The target is an anti-anti-sigma factor from Longispora, or possibly a single domain of that protein.

Its sequence is: MLRLVDGGERVTLVGRLDGQTVAGIREQLHAALAEGHGPLVVELSAVDIIDAAGLGMLVAAQQKAVRAGRRIVLRGTPARFARLLRATRLDRVLPDERALLAA

The site was mostly helical. The target's helices supplied the nonpolar V22, A23, A52, A53, L55, G56, M57, V59, A60, A87, L90 and V93, together with the polar or charged R26, Q63, T88 and R92, while G19 and R89 lay in loops.

The binder, an 82-residue miniprotein, began as: SKILYESLENTQLFVKVALKPMYQALEELKEAIEEAIAAGDKEGARRAYRKHVQLGKDIKTFKKEMAAEEARIKKAIAEAES

Predicted starting complex, target first:
Amino acid sequence: MLRLVDGGERVTLVGRLDGQTVAGIREQLHAALAEGHGPLVVELSAVDIIDAAGLGMLVAAQQKAVRAGRRIVLRGTPARFARLLRATRLDRVLPDERALLAA
Amino acid sequence: SKILYESLENTQLFVKVALKPMYQALEELKEAIEEAIAAGDKEGARRAYRKHVQLGKDIKTFKKEMAAEEARIKKAIAEAES
């Protein structure tokens, strides 16, 4: 699994966002939150597996971001995962970058 | 085993955070039904009622599926620690 971090303002995830990868991804998100400013963009276009543990980790990271005066926004969310976020109402907790720009 | 415990905690958080806006949406639909009835908007009331019923079913299904997922993770923890 390949994860890329861009100066604390962007994290690119590749492959799996699930129970097997959440600990490593959480550490990268926390480091990015500590290092950067403003919204933290999480790029998902190369993610092909997401489960409940992965989504829970993103929610926990959002709570940490808010405490640090930042927030997480999603970019490139694959269509099936975007549908899952809407079905579970998590699109209100983990907003997509496009939705924020349209508002 | 730490990985599995983190997975369980994250799954539980996902459920807790997802349920809140689902219940809020359910209450909003109840209010929409009442407002449509008061306004004489029978079609609006029927639409809101159908959405309210479906969301209630979705919440029940979601809770059942997440309980099964939590049980699966707990079983994996038990097997890893045996």
């Amino acid at each position: 699994m390949l994860r890329l971090v861009d100066g604390g303002e962007r994290v690119t995830l590749v492959g799996r966002l699930d129970g097997q990868t959440v600990a490593g991804i959480r550490e990268q998100l926390h480091a990015a939150l500590a290092e950067g400013h403003g919204p933290l963009v999480v790029e998902l276009s190369a993610v092909d597996i997401i489960d409940a543990a992965g989504l829970g980790m993103l929610v926990a990271a959002q709570q940490k971001a808010v405490r640090a005066g930042r927030r997480i926004v999603l970019r490139g969310t694959p269509a099936r995962f975007a549908r899952l976020l809407r079905a579970t109402r998590l699109d209100r907790v983990l907003p997509d970058e496009r939705a924020l720009l349209a508002a | 085993s730490k990985i599995l415990y983190e997975s369980l905690e994250n799954t539980q958080l996902f459920v807790k955070v997802a349920l809140k806006p689902m219940y809020q949406a359910l209450e909003e639909l109840k209010e929409a039904i009442e407002e449509a009835i008061a306004a004489g908007d029978k079609e609006g009331a029927r639409r809101a009622y159908r959405k309210h019923v479906q969301l209630g079913k979705d919440i029940k299904t979601f809770k059942k599926e997440m309980a099964a997922e939590e049980a699966r993770i707990k079983k994996a923890i038990a097997e890893a620690e045996s």

All structures and outcomes described here were computed, not measured. Each design carried one or more swaps in the binder and was compared with the parent, the best design up to that point. The starting binder could not be placed on the target with confidence.

The first design made the swap V17L in the binder's first helix, where the valine had no assignable contacts. Our model estimated that it diminished binding. Leucine, one carbon larger, also left the pose uncertain, so there was no structural explanation.

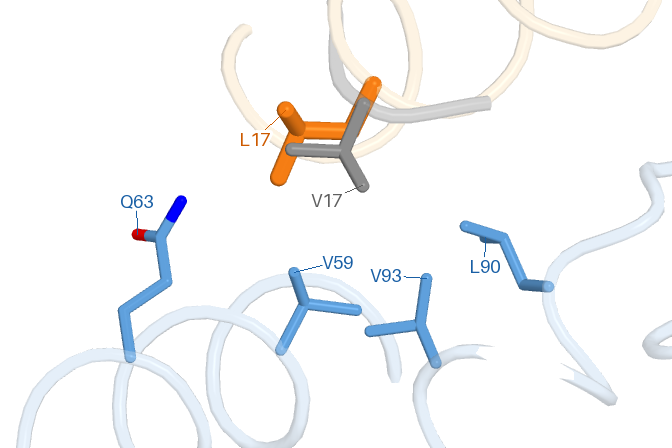
V17L near target V59, Q63, L90 and V93, with the old side chain in gray, the new one in orange and target residues in blue. These views use one predicted model apiece and draw its polar contacts as dashes; a bond that most other predictions lack is treated as absent in the text.

S7K replaced a small hydroxyl side chain in the same helix, also without known partners, with a long, positive one. The predicted affinity for the target fell. The binder remained unplaced, and the swap was dropped.

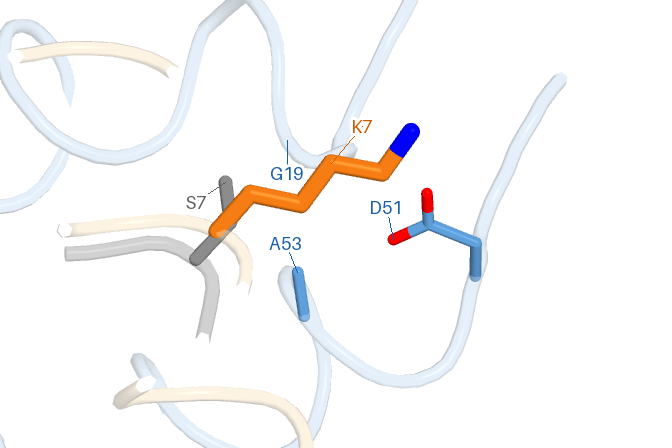
S7K beside target G19, D51 and A53.

M22Y exchanged a flexible first-helix methionine, whose contacts were likewise unresolved, for an aromatic ring. In our computational screen, it was predicted to weaken binding. No reliable pose emerged to show why.

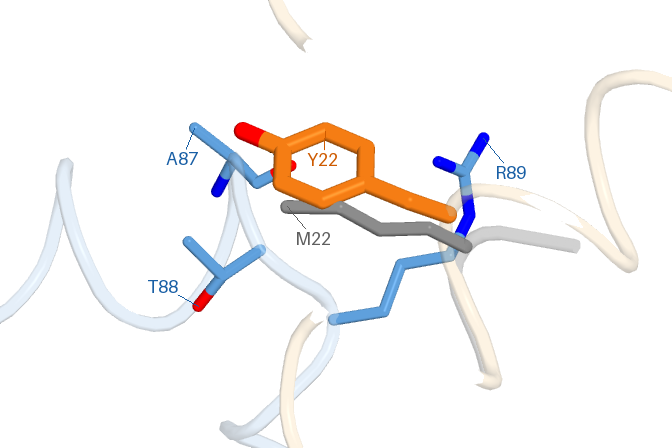
M22Y with target A87, T88 and R89.

S7T and M22I together put β-branched side chains at those same two unresolved positions. The model estimated a loss of binding. Such residues are less comfortable in helices, but without a dependable structure neither swap could be blamed.

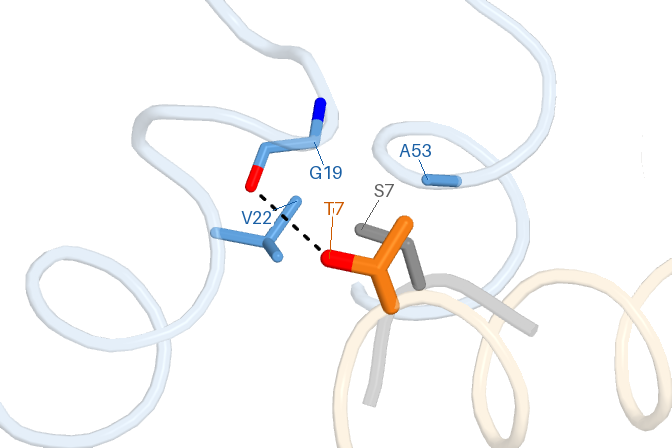
S7T near target G19, V22 and A53.

E6A and L13E removed one negative charge from the first helix and introduced another in place of a leucine, neither original having established contacts. Affinity was expected to decline, and the binder's position again stayed uncertain.

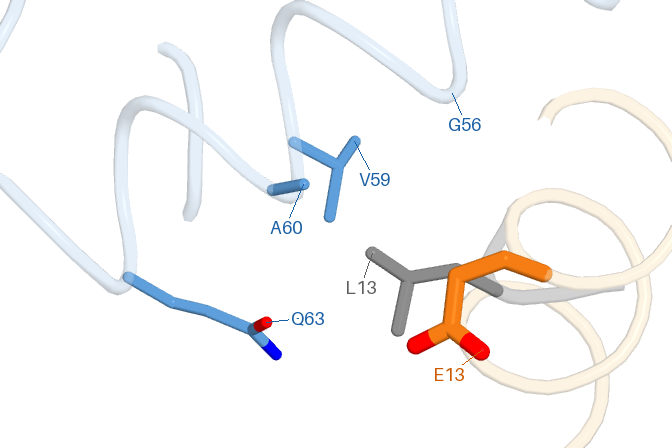
L13E alongside target G56, V59, A60 and Q63.

E6S and F14V shortened two first-helix side chains with no defined partners. The screen predicted weaker binding. This design offered no trustworthy interface to interpret, and the starting sequence remained the parent.

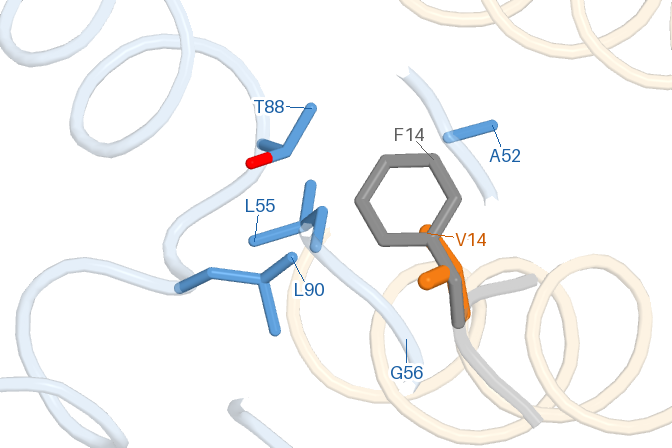
F14V among target A52, L55, G56, T88 and L90.

N10Y replaced a small first-helix amide, also without assignable contacts, with a large ring bearing a hydroxyl. Our model estimated that it greatly boosted binding, and the design became the parent. The binder now adopted a confident pose, in which Y10 lay against target V22, A53, G56 and M57 and hydrogen-bonded to target R26. Alanine and glycine leave room on a helix surface, and the ring probably filled this shallow hollow while its hydroxyl reached the polar edge, anchoring the binder.

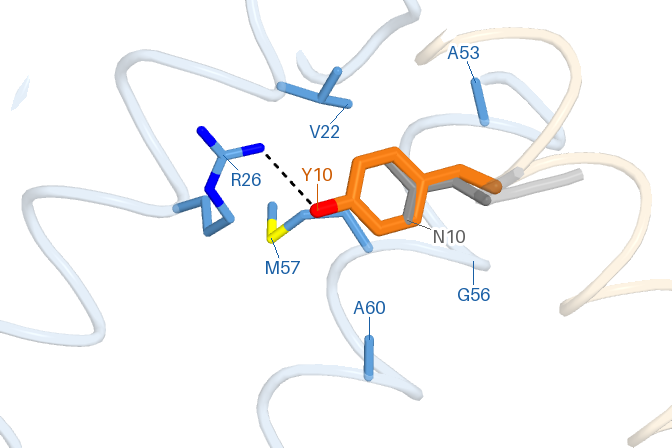
N10Y with target V22, R26, A53, G56, M57 and A60.

V17M was combined with M66W in the second helix. In the parent, V17 rested on target V59 and L90, and M66 on target A52. Predicted affinity dropped sharply. M17 kept V59 but lost L90, and W66 found no lasting partner. Both larger side chains may have fitted poorly, although their effects could not be separated.

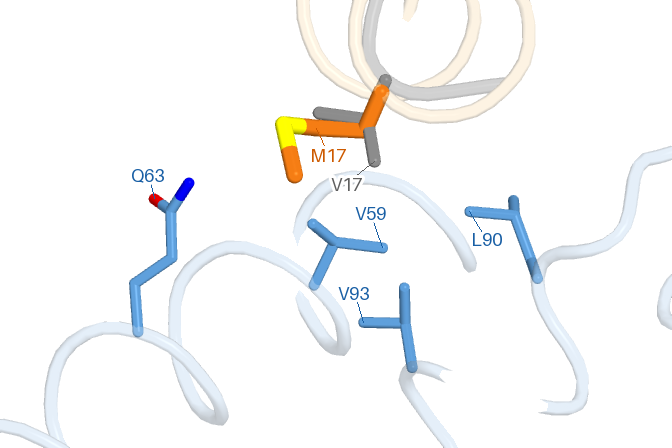
V17M near target V59, Q63, L90 and V93.

A25V and E69S came next. The binder's A25 touched target R89, while E69, in the second helix, lay near the similarly charged target D51. In the screen, the pair was predicted to weaken binding. V25 still touched R89, S69 made no steady contact, and the binder's Y10 additionally reached target A60. Removing a likely repulsion was therefore not enough. Valine may have suited the helix less well than alanine, but the contacts did not explain the loss.

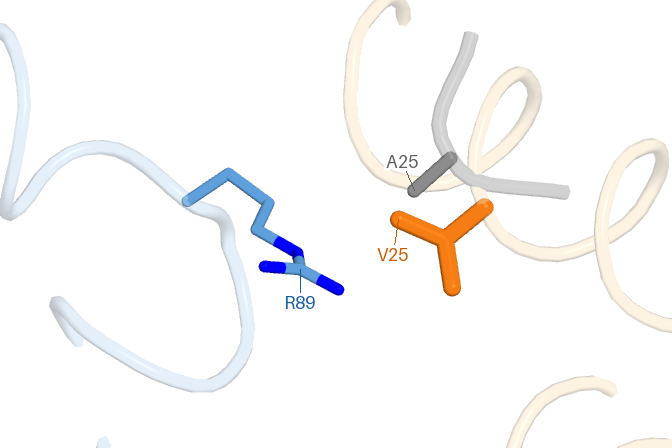
A25V against target R89.

E6D and F14H altered a glutamate that formed a salt bridge with target R26 and a phenylalanine that sat against target A52, L55 and L90. The model estimated that binding was greatly diminished, and the pose was no longer reliable. Aspartate keeps the charge but has less reach, while histidine brings polar nitrogens to a nonpolar patch. Either could have unsettled the interface.

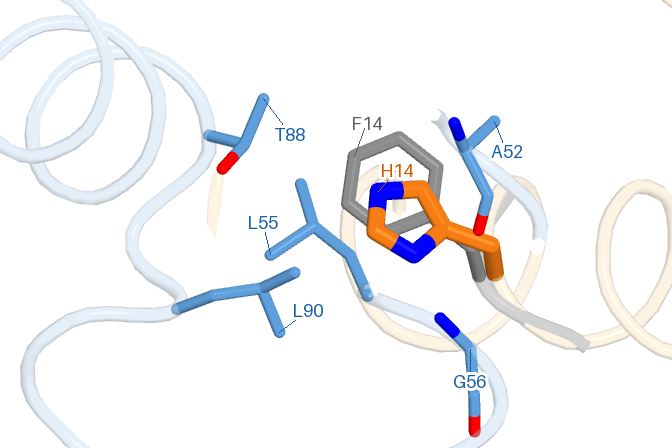
F14H, laid onto the parent's pose, with target A52, L55, G56, T88 and L90.

T11F changed a binder threonine that touched target A52 and hydrogen-bonded to the backbone of target A53. Expected affinity fell steeply, and the binder could no longer be confidently placed. Phenylalanine cannot make that hydrogen bond, and it was probably too bulky for a position so close to the target's main chain.

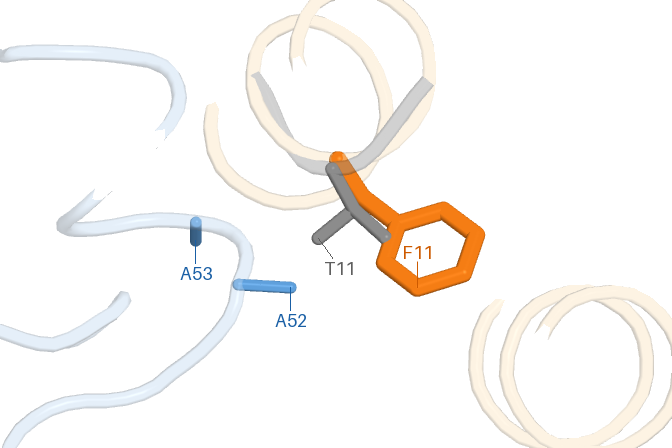
T11F beside target A52 and A53.

F14H was then paired with V17A. In the parent, F14 covered target A52, L55 and L90, and V17 met target V59 and L90. The screen predicted much weaker binding, with no dependable pose. Making one residue polar and the other smaller plausibly stripped nonpolar cover from around L90. Both designs containing H14 had fared badly, which cast suspicion on it, though it was never tested alone.

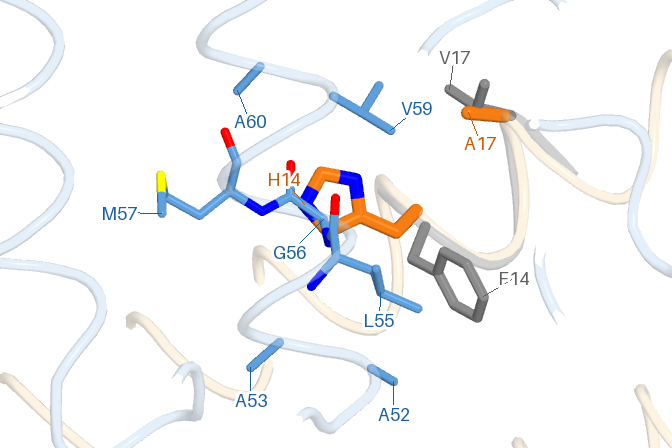
F14H and V17A, laid onto the parent's pose, with target A52, L55, V59, A60 and their neighbours.

A18S and E34K both lay in the first helix, where A18 touched target T88 and L90 and E34 had no steady partner. Our model estimated that they boosted binding, and both were carried forward. S18 retained only T88, and K34 stayed clear of the target. Elsewhere, the binder's Y10 gained target A60 and its F14 gained target T88. The helix may have settled a little differently, but neither swap could be credited individually.

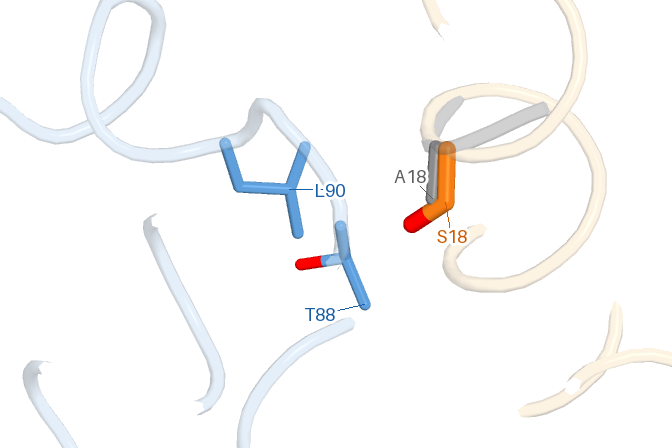
A18S with target T88 and L90.

P21N replaced a proline within the first helix that leaned on target R89. Predicted affinity improved, and this design became the parent. N21 kept that contact and the binder's A25 also met R89, while its F14 lost target T88. Proline lacks the backbone NH needed for helical hydrogen bonding, so the gain may have come from a more regular helix rather than from the asparagine side chain itself.

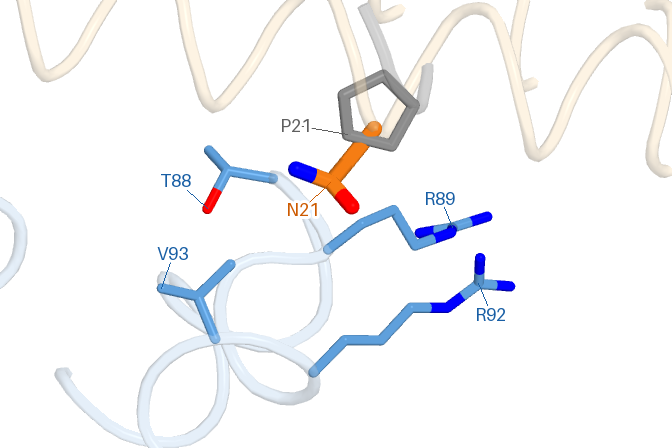
P21N near target T88, R89, R92 and V93.

S18T added a methyl group to the binder serine that touched target T88. In the screen, it was predicted to weaken binding. T18 still met T88, but the binder's V17 lost target L90 and its M22 lost target T88. The branched side chain may have acted as a wedge, lifting its neighbours from the surface.

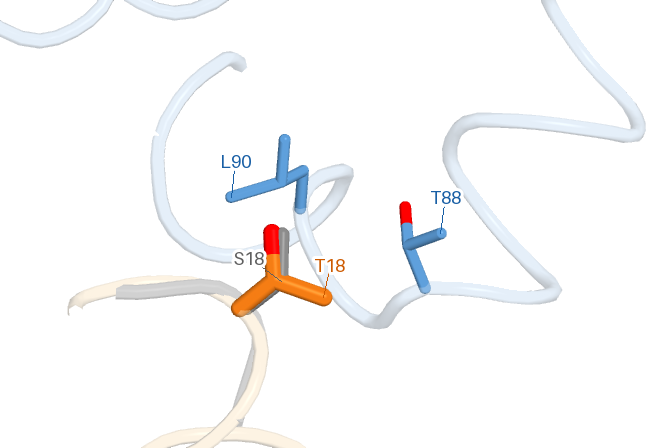
S18T beside target T88 and L90.

I3V trimmed a residue near the start of the first helix that only grazed target G19. The model estimated essentially no change in binding, and the parent was retained. V3 brushed target G19 and Q20, consistent with a peripheral position where one carbon mattered little.

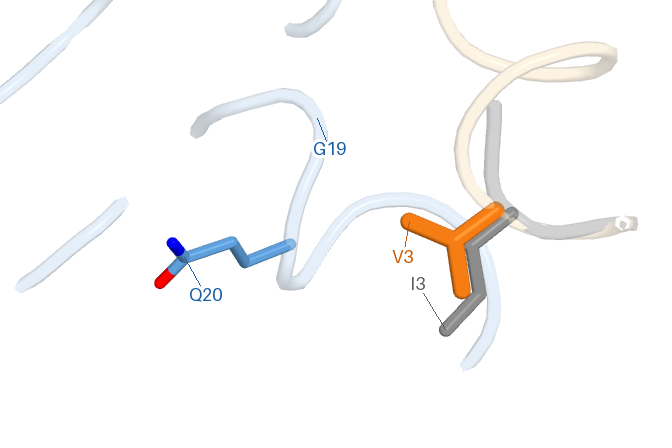
I3V with target G19 and Q20.

F62T replaced a second-helix phenylalanine that rested on target T88. Affinity was predicted to fall. T62 scarcely reached T88, and contacts along the first helix shifted: binder F14 gained target T88 and binder M22 gained target R89, while binder S18 and A25 lost T88 and R89, respectively. The large ring had probably both covered T88 and supported the neighbouring helix.

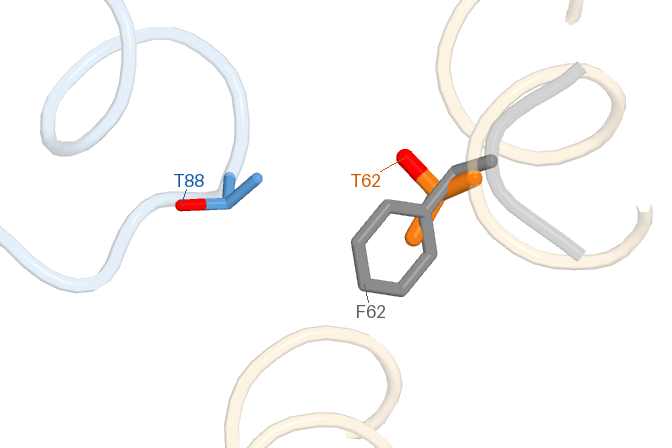
F62T next to target T88.

S18A removed the hydroxyl from the serine lying against target T88, restoring the original residue. The screen predicted about the same binding, so serine stayed. A18 touched both target T88 and L90. Alanine and serine thus seemed interchangeable here, which suggested that the earlier gain owed more to E34K than to A18S. That inference was tentative, since position 21 had changed in the meantime and K34 made no steady contact to explain it.

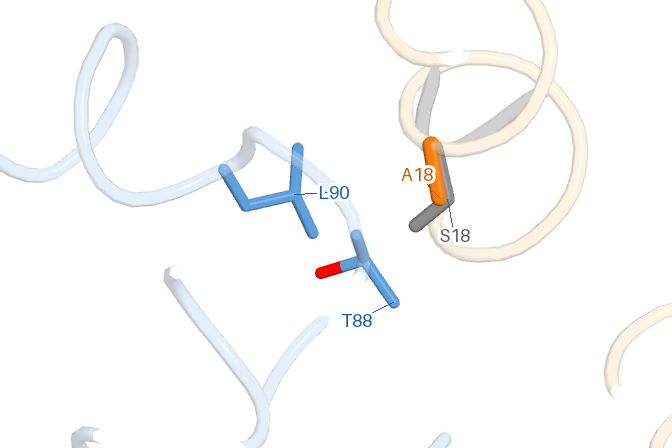
S18A with target T88 and L90.

The best design overall carried N10Y, A18S, P21N and E34K. It had a confident modelled interface and was predicted to bind far better than the starting binder.

Its sequence was: SKILYESLEYTQLFVKVSLKNMYQALEELKEAIKEAIAAGDKEGARRAYRKHVQLGKDIKTFKKEMAAEEARIKKAIAEAES

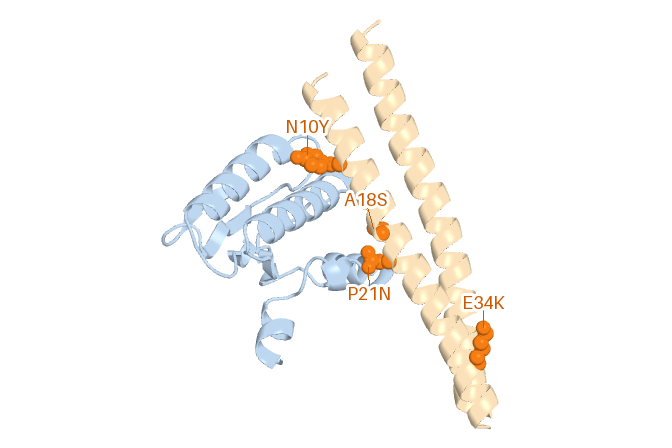
The final complex, with the target in pale blue, the binder in pale orange and the side chains that differ from the start as orange spheres.

Taken together, the predictions favored a binder that laid one helix along the target's nonpolar surface. The clearest preference was for tyrosine at binder position 10, covering target V22, A53, G56, M57 and A60 and hydrogen-bonding to R26. Beside it, nonpolar binder residues completed the core: L13 on target V59 and A60, F14 on target A52, L55 and L90, and V17 on target V59 and L90. Target T88 was covered by binder S18, M22 and, from the second helix, the large ring of F62. Close approaches favored small side chains, namely threonine at binder position 11, against target A52, and serine or alanine at 18. Binder N21 and A25 lay on target R89. At the edges, binder S7 hydrogen-bonded to the backbone of target G19, and binder E6 and E28 formed salt bridges with target R26 and R92, although these contacts were not tested in isolation in a settled pose.

The predictions argued against a bulky ring at binder position 11, threonine at 18 or 62, and proline at 21. Designs that replaced F14 or resized V17 also fared worse, as did those altering E6 or L13, but that evidence came from paired swaps or uncertain poses and carried less weight.